# A minibinder for a putative quinol monooxygenase

The target is a putative quinol monooxygenase from Reichenbachiella sp.

Target sequence: MKVAVIAKWTILPGKQTEAVTAINALAEKVKAAESGTLVYLPHEVNIESYNNPVPYDGEIVFYEVYQDQDAFDVHLYGPNGKDNPSGPFTDFLKQYSHLFLCNKNDGKPYMHVEALHLLSGFIREEKPHDV

Starting binder: GFKLKLSKEEIRDFFEKFLKRAGADDDDIELIDALADNEMDNDQARLLIDARVYLGNAAESDDPEEKEENLEELRETLKELAESLAAS

Predicted complex (target, then binder):
Amino acid sequence: MKVAVIAKWTILPGKQTEAVTAINALAEKVKAAESGTLVYLPHEVNIESYNNPVPYDGEIVFYEVYQDQDAFDVHLYGPNGKDNPSGPFTDFLKQYSHLFLCNKNDGKPYMHVEALHLLSGFIREEKPHDV
Amino acid sequence: GFKLKLSKEEIRDFFEKFLKRAGADDDDIELIDALADNEMDNDQARLLIDARVYLGNAAESDDPEEKEENLEELRETLKELAESLAAS
Repeated sequence: MKVAVIAKWTILPGKQTEAVTAINALAEKVKAAESGTLVYLPHEVNIESYNNPVPYDGEIVFYEVYQDQDAFDVHLYGPNGKDNPSGPFTDFLKQYSHLFLCNKNDGKPYMHVEALHLLSGFIREEKPHDV
Repeated sequence: GFKLKLSKEEIRDFFEKFLKRAGADDDDIELIDALADNEMDNDQARLLIDARVYLGNAAESDDPEEKEENLEELRETLKELAESLAAS
């Protein structure tokens, strides 16, 4: 069963440009390394649109879809599991955690993570350009 | 460890989008400016971020009572941050 994830990160004040650059590079590495990661879309806040409540515009929201739970576990920990983590996400955490608000307990970025199962709906494909 | 340090220009830029619409007064702005050039740890950076959120919600409120509640929360948060910085 596919696993959808909403993950929210908090970029520290003054670190937006560096963090976004690193996140874009992470997304490319995930695309190249993880065939089980079907969707991996980082988003920044559109502060000029309607928001309720008004958020901190240094938040980053990832929309992610994994083929199954094993694919999500591979993204989080790499192929050798949580006791021997590896892979692009593990490397990102080692190199860039200092750009984000971190959890007091372990010094890792505070992440609000929601794992979801699809109820229903659609994705509308854009039609190919006719000409 | 971790340390965040912002110039006066960076602190002003961090709050600038919402200052006018929130109705921040000169005392509020002076308190914000005093945060500049202080090294902040992770907990202090959290308070800075919370202050920005209160300011934004004050700026976007159409209800005067709600606006004032958010400004009060902003001031309490900035005071807590200033006290934390003085103790570190």

Every structure and outcome described here is a computational prediction, judged at the interface, and none is a measurement.

## Helix 3 and the binder's loops

Round 1 makes V53T in the binder's helix 3, where Val53 rests against the target's Tyr56. The model predicts impaired binding and cannot place the variant reliably. Threonine is about the size of valine but trades a methyl for a hydroxyl, so this spot beside the aromatic ring probably needs to stay nonpolar. The starting design remains the parent, the best design so far, on which each new mutation is made.

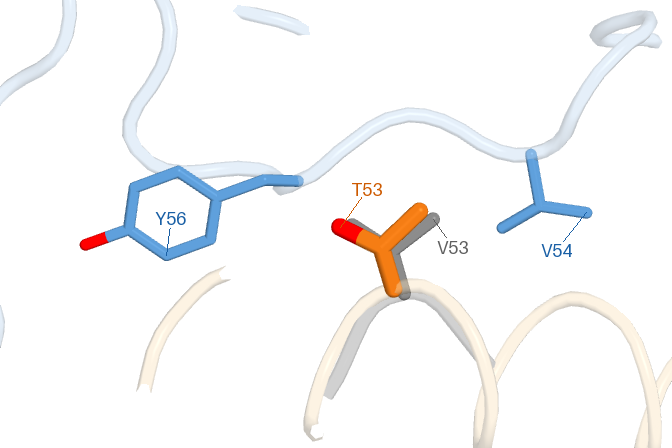
V53T near the target's Val54 and Tyr56, with the old side chain in gray, the new one in orange and target residues in blue. These views use one predicted model apiece and draw its polar contacts as dashes; the description keeps to bonds found in a majority of the models.

Round 2 combines D43E and G56R in helix 3. Asp43 forms a salt bridge with the target's Lys104, and Gly56 only grazes the target's Val54. The variant is predicted to perform on par with the parent, which is kept. Glu43 preserves the bridge, and Arg56 reaches the target's Ile47 and Asp57. However, the binder's Lys17 and Phe18 let go of Ile47, and Lys17 loses its bridge to the target's Glu48, so gains and losses may cancel.

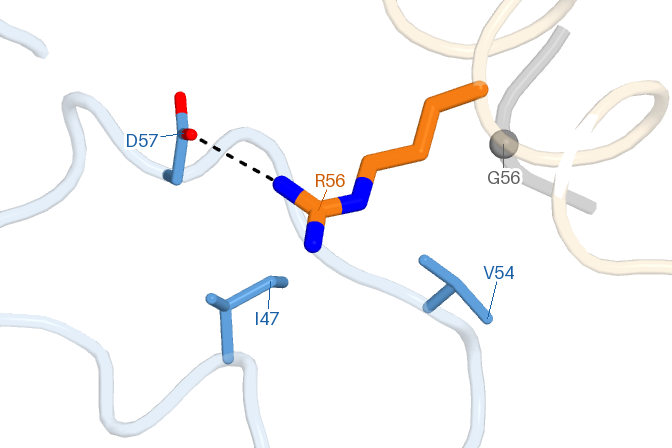
G56R with the target's Ile47, Val54 and Asp57.

Round 3 tries F2W in the binder's N-terminal loop, where Phe2 lies against the target's Leu12. Versus the parent, it is expected to bind about equally well and is not adopted. Trp2 keeps Leu12 and adds the target's His98, but the larger ring brings no evident benefit.

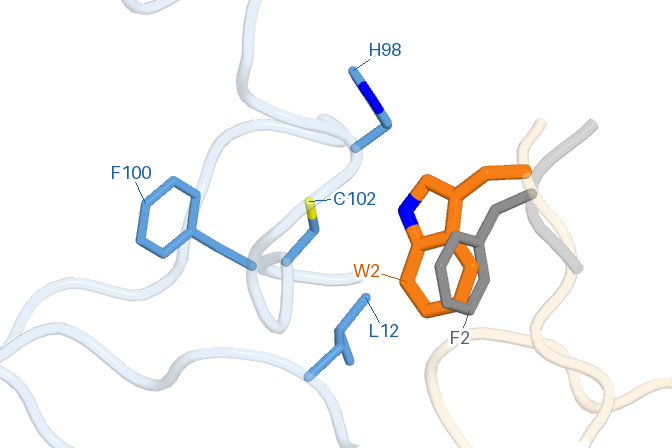
F2W with the target's Leu12, His98, Phe100 and Cys102.

Round 4 pairs F2P with K17R. Phe2 touches the target's Leu12, while the binder's loop residue Lys17 lies along the target's Ile47 and bridges to its Glu48. The pair is predicted to be favorable for binding and becomes the parent. Pro2 touches the target's His98 in place of Leu12, and Arg17 keeps the lysine's partners. Proline may stiffen the loop, and arginine offers more hydrogen-bond donors to a carboxylate, but their contributions cannot be separated.

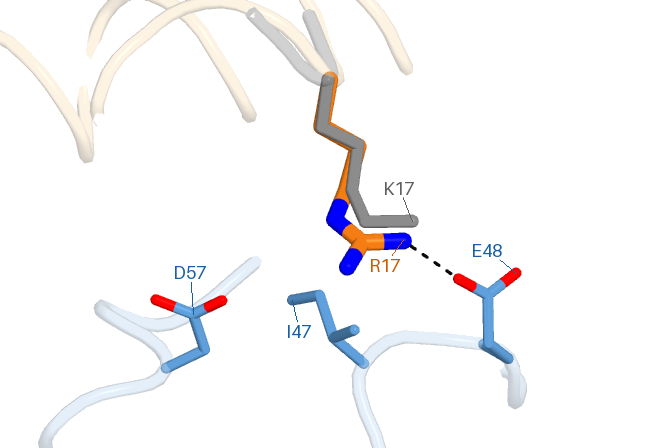
K17R with the target's Ile47, Glu48 and Asp57.

## Around the target's Pro13 and Leu101

Round 5 makes N42M in helix 3. Asn42 touches the target's Cys102 and hydrogen-bonds to its backbone. The change greatly increases predicted affinity and is carried forward. Met42 gives up the hydrogen bond but nestles among the target's Leu12, Leu101, Cys102 and Lys104. The binder's Ile49 also gains Leu101, and its Asp41 bridges to Lys104. A long, flexible, nonpolar side chain probably fills this largely hydrophobic patch better than a short amide does.

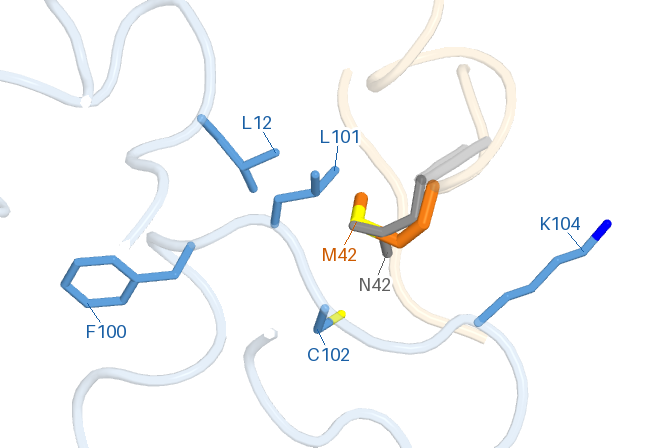
N42M with the target's Leu12, Phe100, Leu101, Cys102 and Lys104.

Round 6 introduces L6H and R46H. The binder's loop residue Leu6 touches the target's Pro13, and Arg46 in helix 3 touches the target's Leu101. The model predicts severely impaired binding, so the parent stays. Both histidines keep those partners, and His6 adds a hydrogen bond to the Pro13 backbone. Yet the binder's Pro2 and Leu4 lose the target's Cys102 and Pro13, respectively, and the bridge from binder Asp41 disappears. The N-terminal loop may be displaced, though either mutation could be responsible.

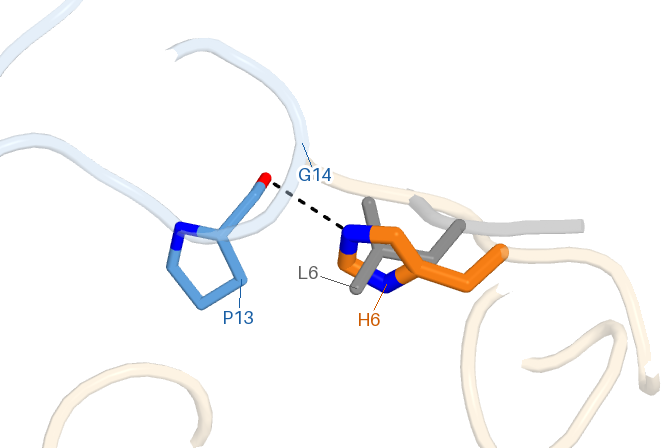
L6H with the target's Pro13 and Gly14.

Round 7 combines P2L and M42V. In the parent, Pro2 lies against the target's Cys102, and Met42 spans the patch from the target's Leu12 to Lys104. The variant is predicted to perform far worse, with no dependable bound arrangement, and is dropped. Valine is short, branched and less suited to a helix, so it may not fill methionine's place. Losing the proline could also matter.

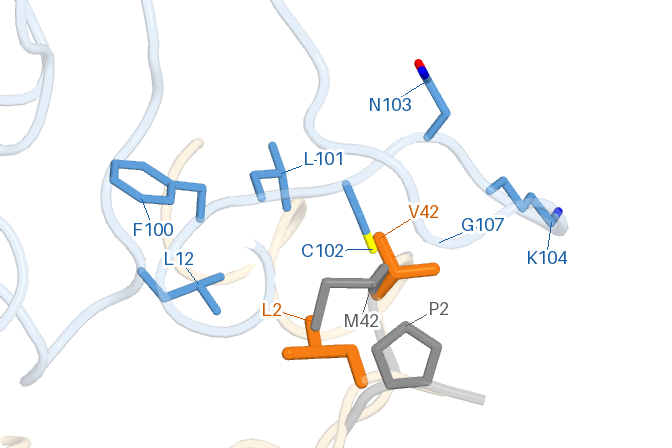
P2L and M42V with the target's Leu12 and its stretch from Phe100 to Lys104.

Round 8 makes I49H and R52F in helix 3. Ile49 touches the target's Pro13, Tyr56 and Leu101, and Arg52 bridges to the target's Asp57. Versus the parent, the pair is expected to bind far more weakly and is rejected. No trustworthy complex emerges. Histidine brings polarity into a hydrophobic cluster, and phenylalanine can neither pair with nor hydrogen-bond to an aspartate; either could be costly.

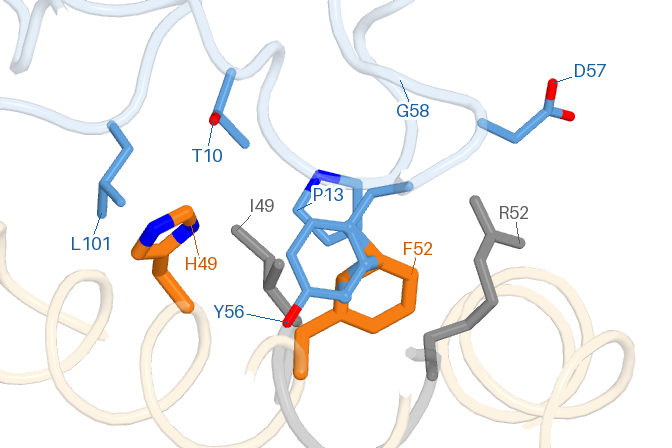
I49H and R52F with the target's Pro13, Tyr56, Asp57 and Leu101.

## The edges of the interface and beyond

Round 9 brings N57S and E60K, farther along helix 3. Asn57 and Glu60 both touch the target's Val54, and Asn57 hydrogen-bonds to its backbone. Together the mutations are predicted to be favorable for binding, and they form the new parent. Ser57 makes only slight contact, while Lys60 keeps Val54 and hydrogen-bonds to the backbone of the target's Ile47 and Ser49. The binder's Arg21 gains a bridge to the target's Glu48, although binder Asp41 and Arg46 lose contacts. Lysine plausibly suits the backbone carbonyls of this acidic loop better than glutamate, but it is not tested alone.

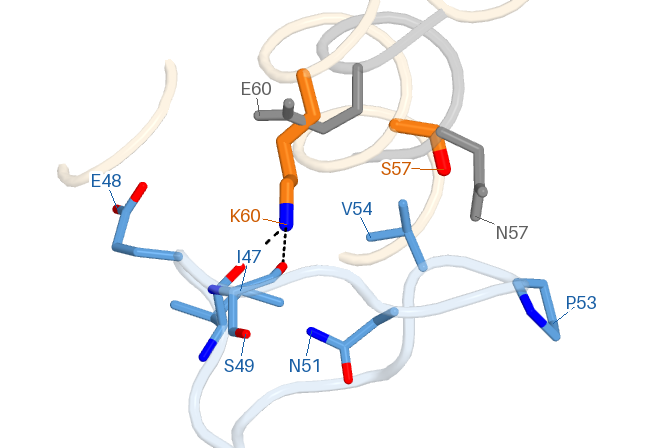
N57S and E60K with the target's Ile47, Glu48, Ser49 and Val54.

Round 10 tests K79R in helix 4, where Lys79 has no lasting contact with the target. The change leaves predicted affinity essentially unaltered and is not kept. Arg79 preserves the charge and likewise stays out of the interface.

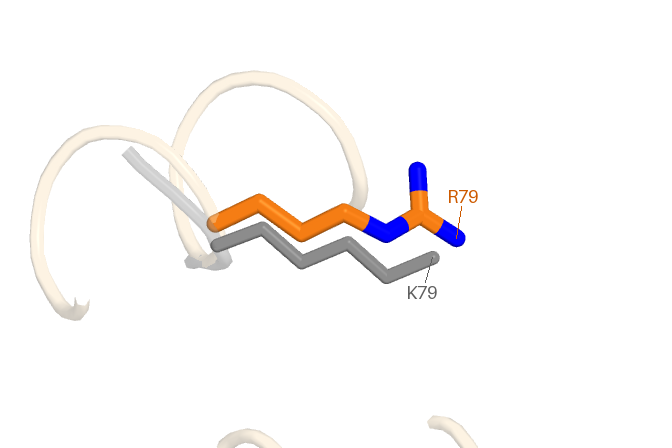
K79R, with no target residue close enough to draw.

Round 11 pairs L4K with R46D. The binder's loop residue Leu4 rests against the target's Pro13, and Arg46 now only brushes the target's Thr10 and Leu101. The model predicts strongly impaired binding, and the parent is retained. Asp46 touches Leu101. Lys4 hydrogen-bonds to the Pro13 backbone and reaches the target's Gly14 and Lys15, putting like charges close together. Meanwhile, the binder's Pro2 loses the target's Cys102 and Lys104, and Met42 loses Lys104 too. Charge repulsion, or a carboxylate against leucine, may outweigh the added contacts.

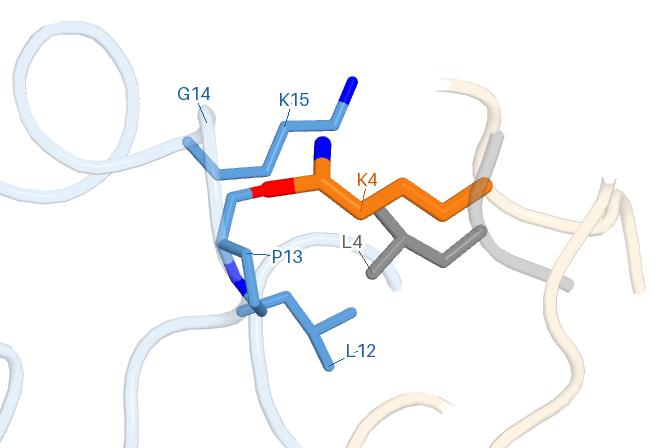
L4K with the target's Leu12, Pro13, Gly14 and Lys15.

Round 12 makes L48A in helix 3, where Leu48 touches the target's Pro13. The variant is predicted to perform on par with the parent and is set aside. Ala48 scarcely reaches Pro13, while the binder's Arg46 and Lys60 settle against the target's Leu101 and Ile47, respectively. The leucine's contact seems dispensable, or is made up for elsewhere.

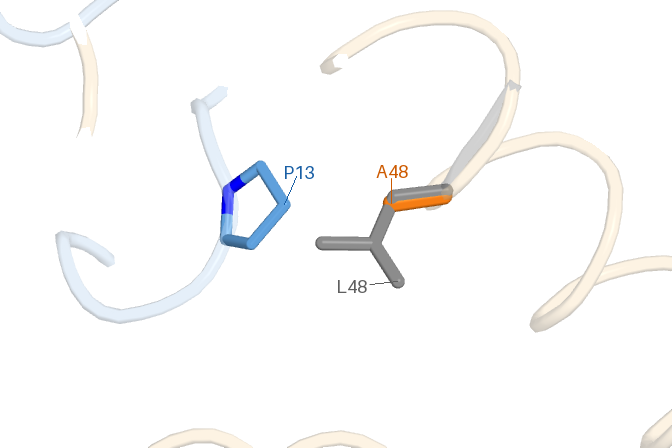
L48A with the target's Pro13.

Round 13 combines R17T and S57T. In this parent, Arg17 bridges to the target's Glu48 and Asp57, and Ser57 skims the target's Val54. Versus the parent, the pair is expected to bind worse and is discarded. Thr17 has no stable partner on the target, while Thr57 touches as lightly as serine did. The lost salt bridges are the likelier cause, since threonine has neither the charge nor the reach.

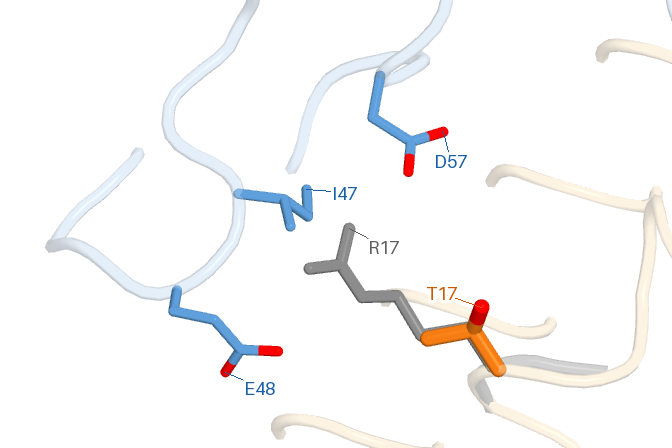
R17T with the target's Ile47, Glu48 and Asp57.

Round 14 tries I11L in helix 1, where Ile11 makes no consistent contact with the target. It is predicted to be neutral for binding, and the parent stands. Leu11 does not engage the target either, and the binder seems to tolerate either isomer.

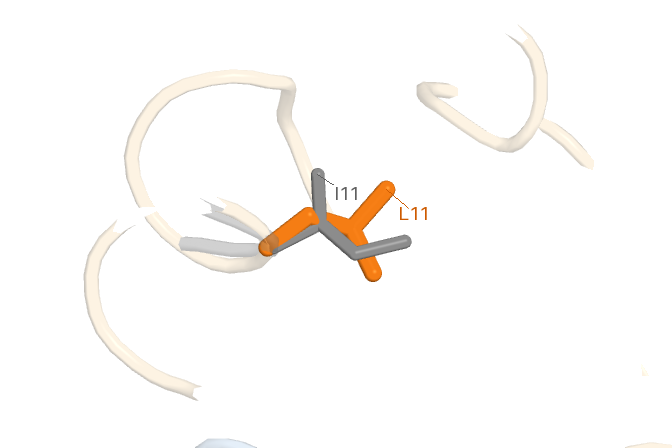
I11L, with no target residue near enough to show.

Round 15 makes E16A, also in helix 1, where Glu16 has no regular partner on the target. The change does not appreciably alter predicted affinity and is left behind. Ala16 also lacks a partner, suggesting that this charge contributes little to binding.

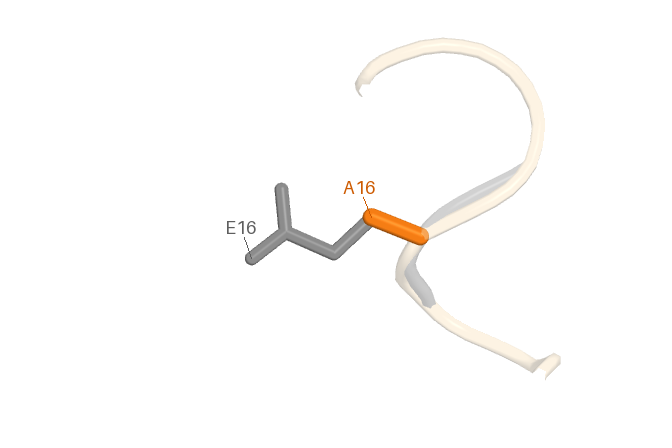
E16A, with no target residue within drawing range.

## The face toward the target's Tyr56 and Leu101

Round 16 introduces R46Q and R52Y. Arg46 lightly touches the target's Thr10 and Leu101, while Arg52 lies against the target's Tyr56 and bridges to its Asp57. The model predicts essentially unaltered binding, so neither is adopted here. Gln46 rests against Leu101, and Tyr52 keeps both of the arginine's partners, now hydrogen-bonding to Asp57. That hydroxyl, absent from the phenylalanine of round 8, may stand in for the salt bridge, although the accompanying mutations differ.

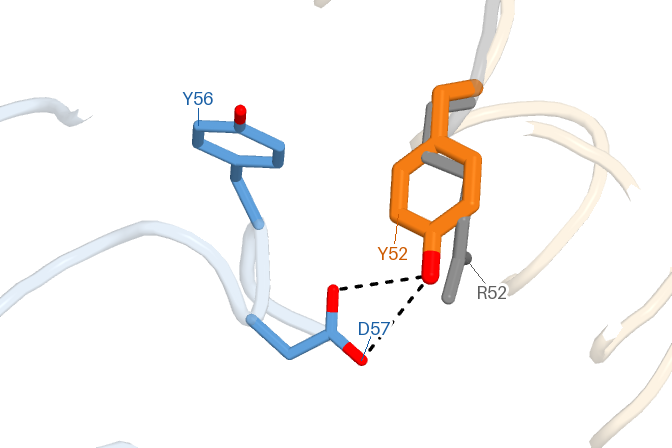
R52Y with the target's Tyr56 and Asp57.

Round 17 pairs F14K with M42L. Phe14 in helix 1 contacts the target's Pro13 and Tyr56, and Met42 occupies the patch around the target's Leu101. The variant is predicted to perform far worse than the parent, which stays. The model finds no convincing way to seat it. Lysine puts a charge where an aromatic ring met nonpolar surface, and branched leucine may fit less well than methionine, but the blame cannot be divided.

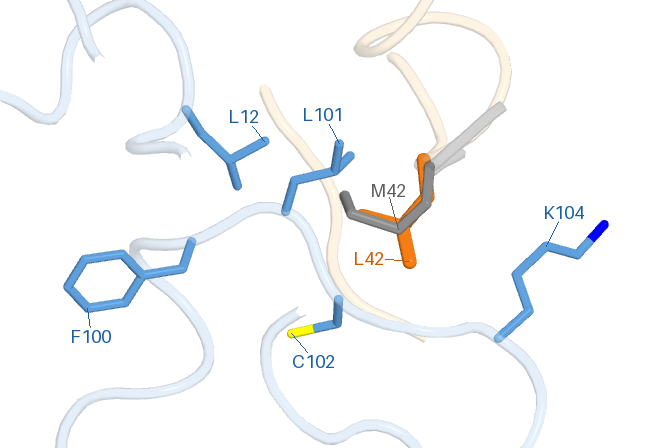
M42L with the target's Leu12, Phe100, Leu101, Cys102 and Lys104.

Round 18 combines R46Q and G56A in helix 3. Arg46 brushes the target's Thr10 and Leu101, and Gly56 grazes the target's Val54. Versus the parent, the pair is expected to bind better, and it takes over. Gln46 and Ala56 touch Leu101 and Val54 only faintly, and the binder's Arg17 loses its bridge to the target's Asp57, so contacts do not explain the gain. Alanine may steady the helix better than glycine, but neither mutation is isolated.

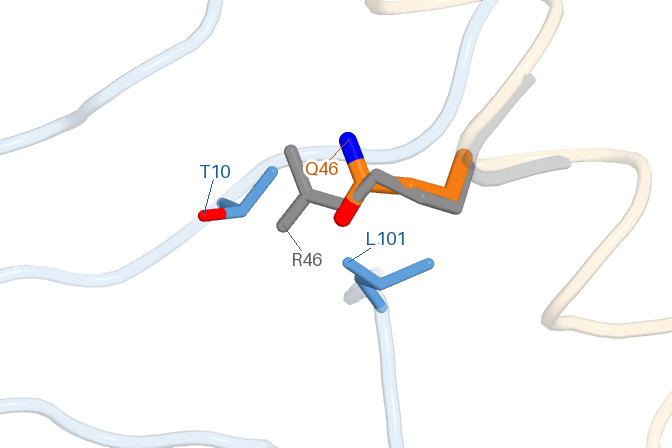
R46Q with the target's Thr10 and Leu101.

Round 19 makes M42G and I49V in helix 3. Met42 touches the target's Leu12, Leu101, Cys102 and Lys104, and Ile49 touches its Pro13, Tyr56 and Leu101. The pair is predicted to be highly unfavorable for binding and is not kept. Gly42 hardly meets Leu101, Val49 no longer reaches it, and the binder's Pro2 shifts from Cys102 and Lys104 to the target's His98. Shrinking both side chains probably leaves the hydrophobic patch poorly covered.

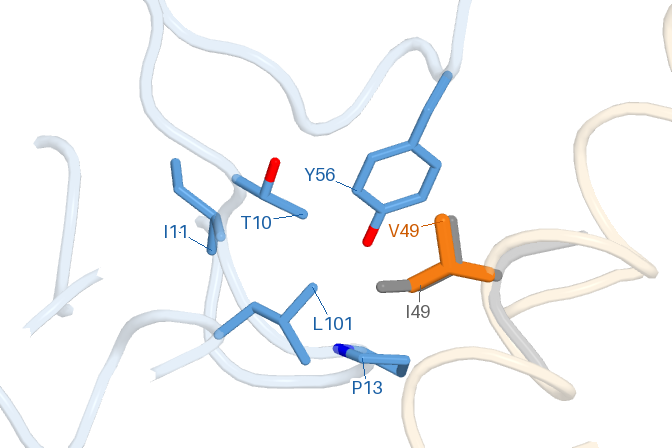
I49V with the target's Thr10, Ile11, Pro13, Tyr56 and Leu101.

## What the target wants from a binder

The best design comes from round 18 and carries F2P, K17R, N42M, R46Q, G56A, N57S and E60K. Its interface is modelled with confidence, and it is predicted to bind far better than the starting binder.

Final binder: GPKLKLSKEEIRDFFERFLKRAGADDDDIELIDALADNEMDMDQAQLLIDARVYLASAAKSDDPEEKEENLEELRETLKELAESLAAS

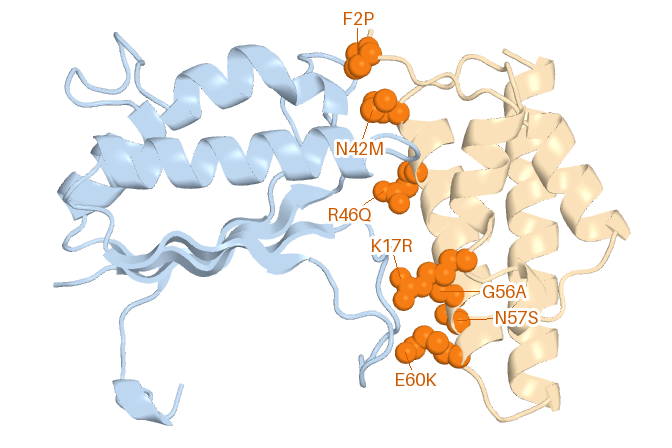
The final complex, with the target in pale blue, the binder in pale orange and side chains that differ from the start as orange spheres.

The predictions favor a nonpolar center. Binder position 42 is best served by methionine, which reaches the target's Leu12, Leu101, Cys102 and Lys104; valine, leucine and glycine all fare poorly, though each alongside another mutation. The binder's Phe14, Ile49 and Val53 supply hydrophobic cover around the target's Pro13 and Tyr56, with Leu4 and Leu6 also against Pro13.

At the rim, the predictions favor complementary polar groups. The binder's Arg17 and Arg21 pair with the target's Glu48, and its Lys60 donates hydrogen bonds to the neighboring target backbone. Binder position 43 offers an acid to the target's Lys104, and position 52 appears to want a hydrogen-bond donor, arginine or tyrosine, for the target's Asp57. Conservative or alanine substitutions at binder positions 11, 16, 48 and 79 change little.

The predictions argue against polar or charged side chains in the nonpolar center, shrinking binder positions 42 and 49 together, removing the positive charge at binder position 17, and placing a lysine beside the target's Lys15. An added hydrogen bond is not favored when it comes with a loss of the surrounding hydrophobic packing.